Client: The target is the flagellar protein FlgN from Leptospira: MKQISYKHLLQKKIQLLNSLITNLKREEELLSYRDADTAVKIEFKNETLVRKLEELDAEISEHQELDVHTEEEIALSETVFSKLDEARSLQQKVQELLVFEMNESKKEYWEFSIKRRLKSHLVFSSGLSWTKNYC
The starting design is a 67-residue minibinder: MSSSGGPGSIEERAKIMPEILKAERTKALKQLFDQLLKYFKRKGYSEEEIEEIKEAMEEIVEEMEEQ

A model of the two together, with the target as the first chain:
């Protein structure tokens, strides 16, 4: 019904970027508690946000043919850049933390497998029972 | 394996996202600079002044693409 203005498109992009930044900050926090499973679920949601950003870019490109942009629209464009820079920095940090967690999970799996084999030999030989934490 | 990946698939997706955001950041900066050049032309900056600003903008974009 009403045509979507360039200003409105930029405001929508900023809203999507704010959501992405919020999610990335939460992922960083979750990873500080070693909750990689929840952080990964949020990262999958972030893929949806990025797809919406790309769709919005197509609409924004249709408006780039305008020769004149208001000072307000220029300020919103600067805000879009600033939010993307922040999101990229946060994504880099989250990527490093996720890679670390994946490597630690692989290491823990190997250690658990070895401990399980050793526990099996020790229980057979000594008859000791082991706590859940030792497995 | 199915279309839903295990840990390796997740790691691959996580590595791609920073590059997507880097590309989006560069696109947004170029769009901002194009708008600023049009604004400066409206304000009466000379062609020589515009060219100097454009060269500085190009250097900033190149540096941004390295980060």
């Amino acid at each position: 019904m009403k045509q979507i203005s360039y200003k409105h498109l930029l405001q929508k992009k900023i809203q999507l970027l704010n959501s992405l930044i919020t999610n990335l900050k939460r992922e960083e926090e979750l990873l500080s508690y070693r909750d990689a499973d929840t952080a990964v679920k949020i990262e999958f949601k972030n893929e949806t946000l990025v797809r919406k950003l790309e769709e919005l870019d197509a609409e924004i490109s249709e408006h780039q043919e305008l020769d004149v942009h208001t000072e307000e629209e220029i300020a919103l464009s600067e805000t879009v850049f600033s939010k993307l820079d922040e999101a990229r920095s946060l994504q880099q940090k989250v990527q490093e933390l996720l890679v670390f967690e994946m490597n630690e999970s692989k290491k823990e799996y190997w250690e658990f497998s070895i401990k399980r084999r050793l526990k099996s030999h020790l229980v057979f030989s000594s008859g000791l029972s082991w706590t859940k934490n030792y497995c | 394996m199915s279309s839903s990946g295990g840990p390796g698939s997740i790691e691959e997706r996580a590595k791609i996202m920073p590059e997507i955001l880097k590309a989006e950041r560069t696109k947004a900066l170029k769009q901002l600079f194009d708008q600023l050049l049009k604004y400066f032309k409206r304000k009466g900056y000379s062609e020589e002044e515009i060219e100097e600003i454009k060269e500085a903008m190009e250097e900033i974009v190149e540096e941004m693409e390295e980060q």
Where do they meet?

Consultant: Mainly along the binder's first helix, which lies across a helical face of FlgN. There the target offers hydrophobic residues, including Phe44, Val50, Ile74, Phe81 and Leu84, among charged and polar ones. Structures and outcomes are all computed, with each effect judged by a prediction model's interface score and nothing measured in a lab. Each trial is compared with the working design, the best up to that point.

Client: What does Met64Glu do to the binder?

Consultant: Predicted binding is much weaker. Met64, on the second helix, rests against the target's Phe81, and with glutamate there the model finds no reliable arrangement. A charge is probably a poor partner for that aromatic ring.

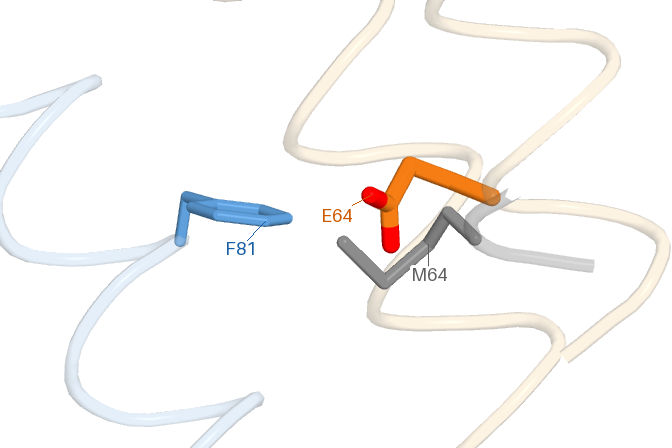
Met64Glu beside the target's Phe81, with the old side chain gray, the new one orange and target residues blue. Dashes in these pictures mark polar contacts in a single prediction; a bond that most other predictions lack is treated as absent in the text.

Client: And Arg25Ala?

Consultant: It comes out ahead in the prediction and becomes the working design. Arg25 touches the target's Phe81 and Leu84 and forms a salt bridge with Asp85, but also sits near the positive Arg88. Alanine keeps only Leu84. Shedding bulk and repulsion may be worth more than the salt bridge.

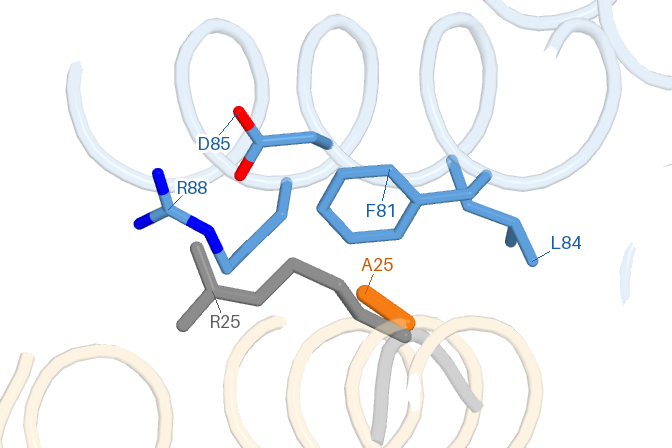
Arg25Ala with the target's Phe81, Leu84, Asp85 and Arg88.

Client: How about Ala25Lys + Gln35Phe + Lys38Val?

Consultant: That is far inferior by the score, with no dependable placement of the binder. Lysine restores a positive charge at 25, and phenylalanine cannot make Gln35's hydrogen bonds to the target's Tyr6 and Ser77. Either could matter. Lys38 only grazes the target's Asp67.

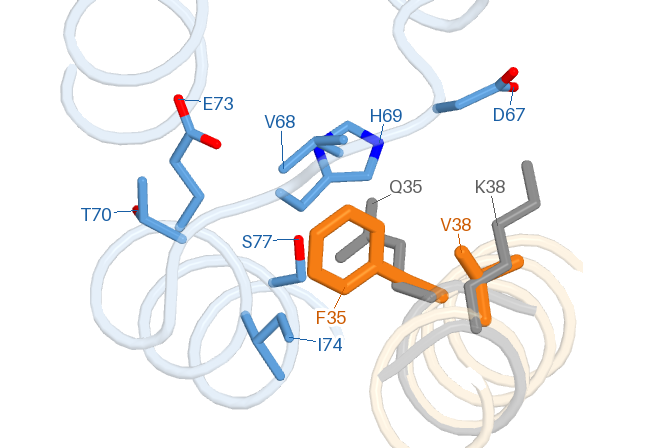
Gln35Phe + Lys38Val laid onto the earlier pose, near the target's Asp67, His69, Ile74 and Ser77.

Client: Glu24Gln + Tyr39Lys?

Consultant: The pair falls behind in the prediction. Gln24 removes a negative charge near the target's Glu54 and Asp57, and Lys39 forms a salt bridge with Glu71. But the tyrosine's packing on the target's Ile74 goes, as do the hydrogen bonds of the binder's Gln35. Better charge matching seems not to cover those losses.

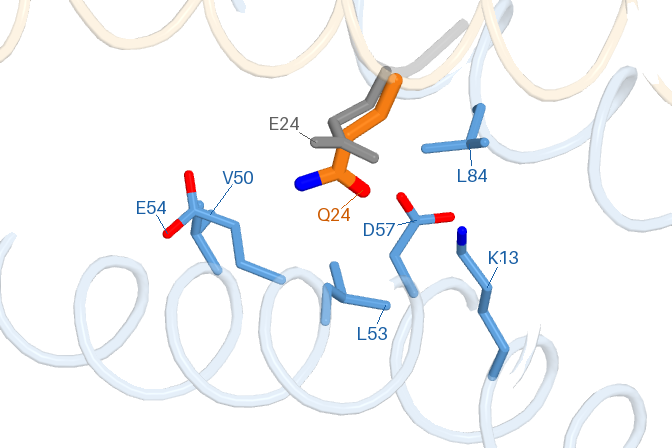
Glu24Gln amid the target's Lys13, Glu54, Asp57 and Leu84.

Client: What happens with Ile20Arg + Leu32Tyr + Phe40Tyr?

Consultant: Predicted binding is stronger, and all three carry forward. Where Ile20 hardly reaches the target, arginine lies against Val50 and pairs with the acidic Glu47 and Glu54. Tyr32 keeps leucine's contacts with the target's Ser77 and Glu78 and adds Ile74. Neither residue at 40 makes steady contact. This trial cannot divide the credit.

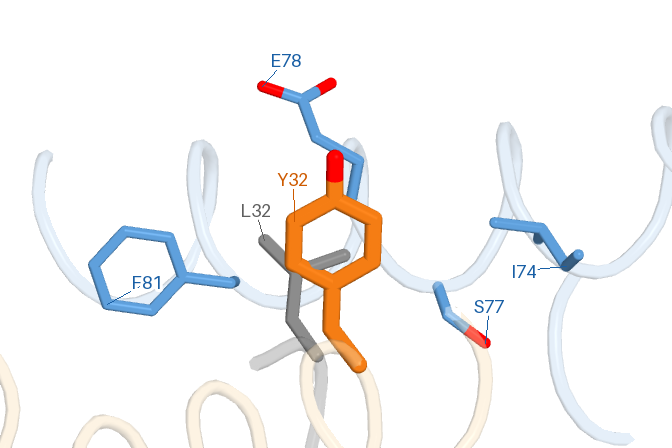
Leu32Tyr with the target's Ile74, Ser77, Glu78 and Phe81.

Client: And Tyr32Lys?

Consultant: It lands far behind in the prediction. Lysine gains a salt bridge to the target's Glu78 but leaves Ile74 and Ser77, and the binder's Tyr39 loses hold of the target's Glu71. I infer that this spot needs a broad packing surface, which tyrosine and leucine supply better.

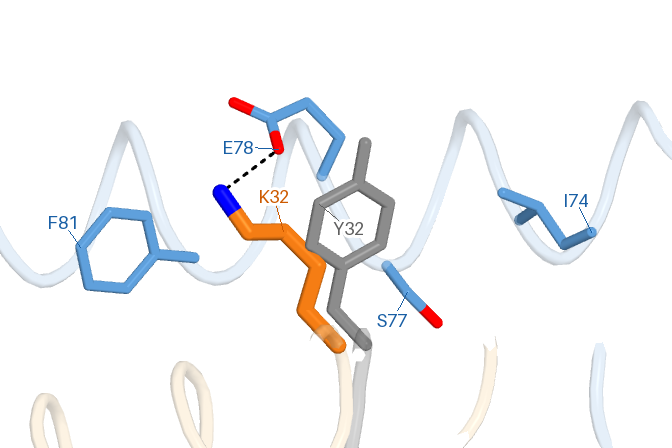
Tyr32Lys with the target's Ile74, Ser77, Glu78 and Phe81.

Client: Ser4Val + Pro18Val?

Consultant: Superior by the score, so both join the working design. Val4, in the opening loop, just brushes the target's Met102 and Asn103, where serine has no steady contact. Val18 touches the target's Gln91 and Gln92 instead of Gln91 and Gln95. Replacing proline may regularize the helix, and the binder's Ala14 gains a backbone hydrogen bond to Gln91, but neither change is isolated.

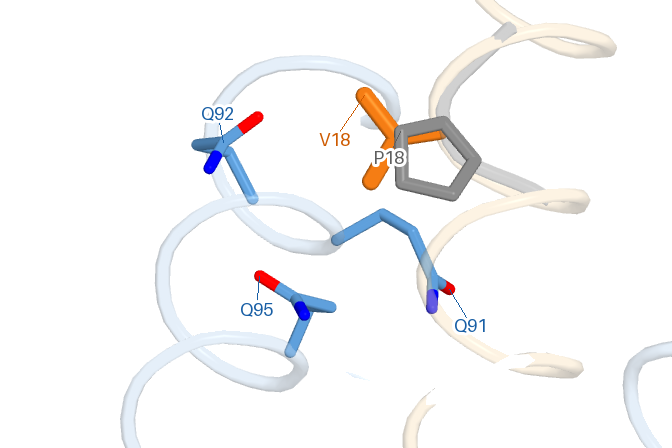
Pro18Val near the target's Gln91, Gln92 and Gln95.

Client: What about Leu21Ser + Met64Asp?

Consultant: Predicted binding is much weaker, and the binder sits differently. Leu21 nestles among the target's Leu20, Ala87, Arg88 and Gln91, whereas serine makes no lasting contact. Asp64 abandons the target's Phe81 for a salt bridge with Arg117. Two hydrophobic anchors apparently go at once.

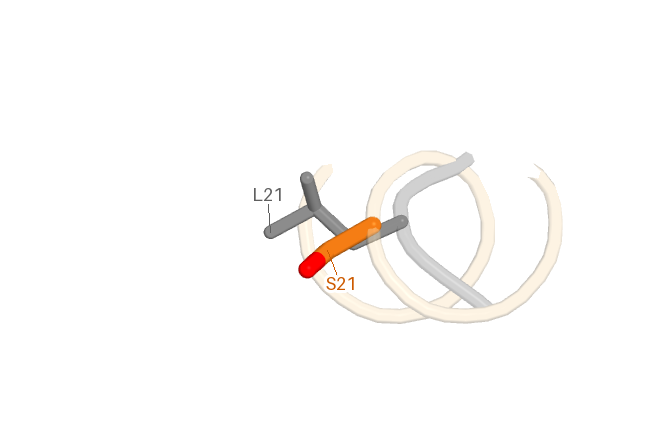
Leu21Ser, with the old binder laid onto the new pose and no target residue close enough to draw.

Client: Lys27Leu + Gln31Leu?

Consultant: The prediction is about level, so the working design stays. Leu27 trades a salt bridge with the target's Asp57 for simple packing. Leu31 still meets the target's Gln64, and the hydrogen bond survives because it uses the backbone.

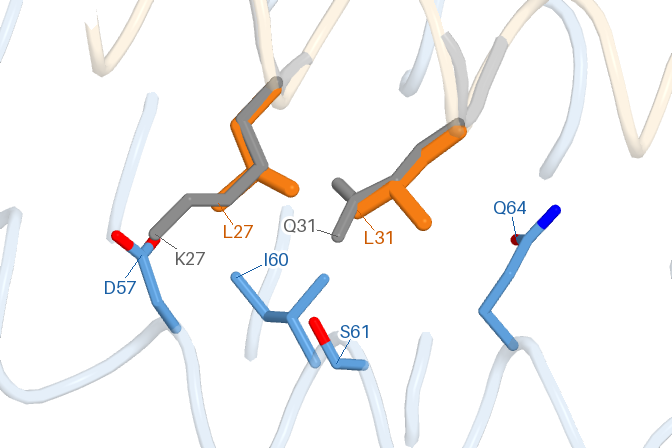
Lys27Leu + Gln31Leu by the target's Asp57, Ile60, Ser61 and Gln64.

Client: How does Lys22Arg + Leu36Phe fare?

Consultant: It is inferior by the score. Arginine lies against the target's Arg88 just as lysine does, and Phe36 loses leucine's faint touch on the target's Ile74. Such small differences do not explain the result.

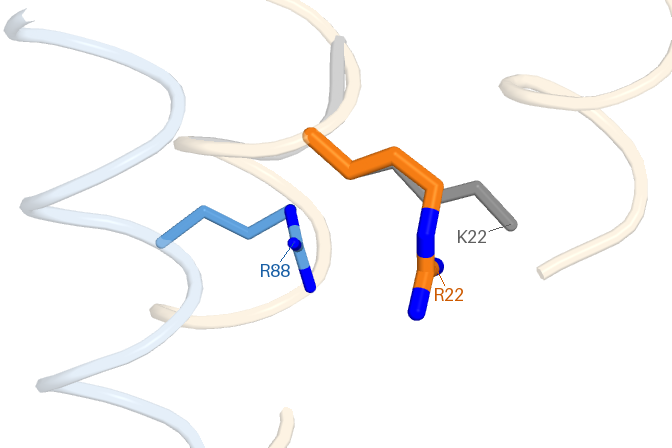
Lys22Arg next to the target's Arg88.

Client: Leu29Phe?

Consultant: Predicted binding is weaker. Both side chains meet the target's Phe81, so the contacts give no clear reason. A rigid ring may simply fit less well.

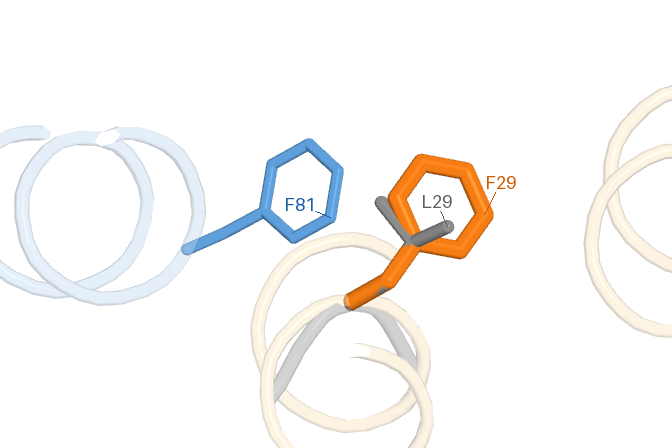
Leu29Phe against the target's Phe81.

Client: And Val18Gln + Arg20Ile?

Consultant: Essentially a tie by the score, and neither is kept. Gln18 touches the same target glutamines as valine, while Ile20 gives up the salt bridge to the target's Glu54. Unless the changes offset each other, Arg20 is not essential.

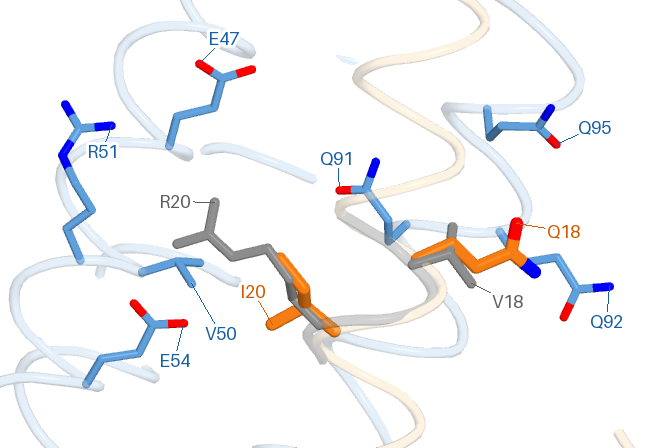
Val18Gln + Arg20Ile near the target's Val50, Glu54, Gln91 and Gln92.

Client: What does Ala28Gln do?

Consultant: Predicted binding is about unchanged, so alanine stays. It touches only the target's Phe81, while glutamine adds Val80, Leu84 and hydrogen bonds to Ser77. The cost of burying a polar group may cancel the extra contact.

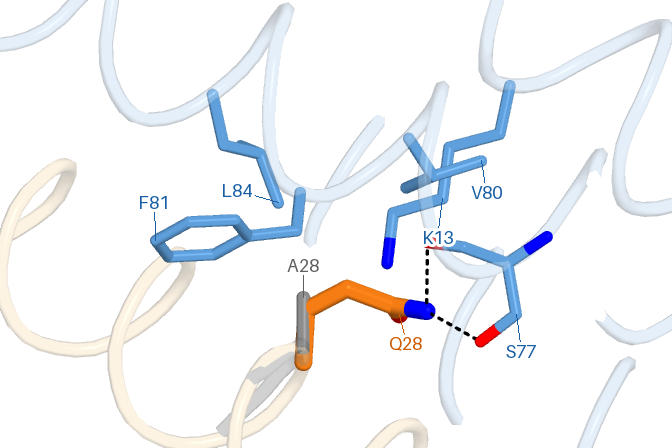
Ala28Gln with the target's Ser77, Val80, Phe81 and Leu84.

Client: Glu11Met + Gln35Asn?

Consultant: They draw level in the prediction and are not adopted. Met11 covers the target's Val99 and Met102, as glutamate does. Asn35 preserves the hydrogen bonds to the target's Tyr6, Gln64 and Ser77, suggesting that the amide matters more than its reach.

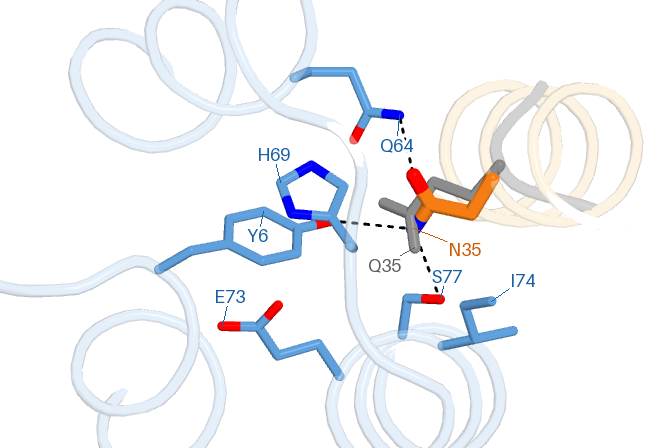
Gln35Asn among the target's Tyr6, Gln64, His69, Ile74 and Ser77.

Client: Glu11Phe + Lys15Gln + Asp34Glu?

Consultant: The score hardly moves, leaving the working design as it is. Phe11 keeps the target's Val99 but loses Met102, Gln15 still lies on the target's Gln95, and position 34 still only skims its Gln64. These positions seem tolerant.

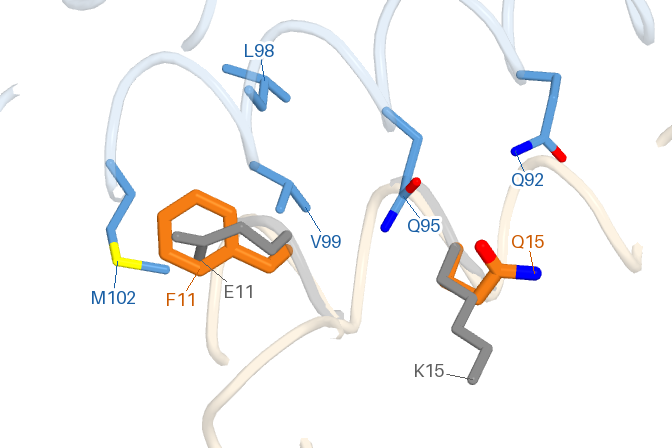
Glu11Phe + Lys15Gln near the target's Gln95, Val99 and Met102.

Client: How about Ile10Met + Ala14Ser + Ala25Leu?

Consultant: That comes out behind in the prediction. Met10 retains the target's Val40, Glu43 and Phe44 but loses Met102. Ser14, like alanine, hydrogen-bonds to the target's Gln91. Leu25 reaches beyond the target's Leu84 to Phe81 and Asp85, as arginine does. Bulk at 25 may be unwelcome, though the other changes could be responsible.

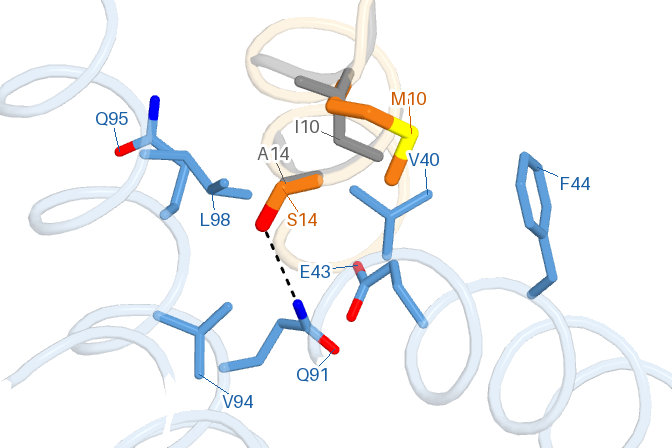
Ile10Met + Ala14Ser near the target's Val40, Phe44, Gln91 and Gln95.

Client: Leu29Trp?

Consultant: Predicted binding is weaker. Tryptophan, like leucine, touches only the target's Phe81. Together with the phenylalanine result, this suggests that aromatic bulk fits poorly here.

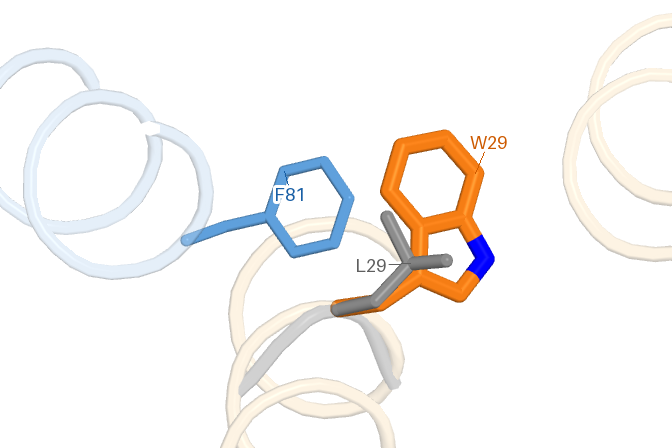
Leu29Trp against the target's Phe81.

Client: Which design is best overall?

Consultant: The one carrying Ser4Val + Pro18Val + Ile20Arg + Arg25Ala + Leu32Tyr + Phe40Tyr. It is far superior to the start by the score, with a confidently predicted interface: MSSVGGPGSIEERAKIMVERLKAEATKALKQYFDQLLKYYKRKGYSEEEIEEIKEAMEEIVEEMEEQ

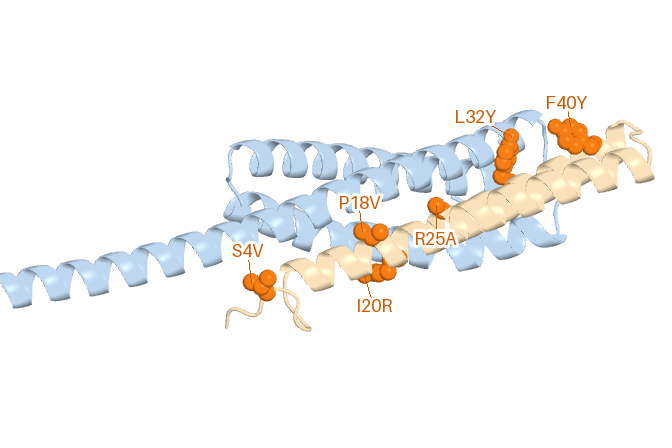
The final complex, with the target pale blue, the binder pale orange and side chains that differ from the start as orange spheres.

Client: So what does this target want from a binder?

Consultant: The predictions favor a long helix with well-fitted hydrophobic contacts. Around the target's Phe81 and Leu84, that means a small residue at binder position 25, leucine at 29 and methionine at 64. By the target's Ile74, they favor tyrosine at 32 and probably at 39. Leu21 and an amide at 35, hydrogen-bonding to the target's Tyr6, Gln64 and Ser77, also look worth keeping, though the evidence comes from combined changes. Binder positions 11, 15, 27, 28, 31 and 34 appear more forgiving.

They disfavor an acid at 64, lysine at 32, aromatic rings at 29 and probably long side chains at 25. Trading hydrophobic packing for a salt bridge repeatedly accompanies weaker predicted binding.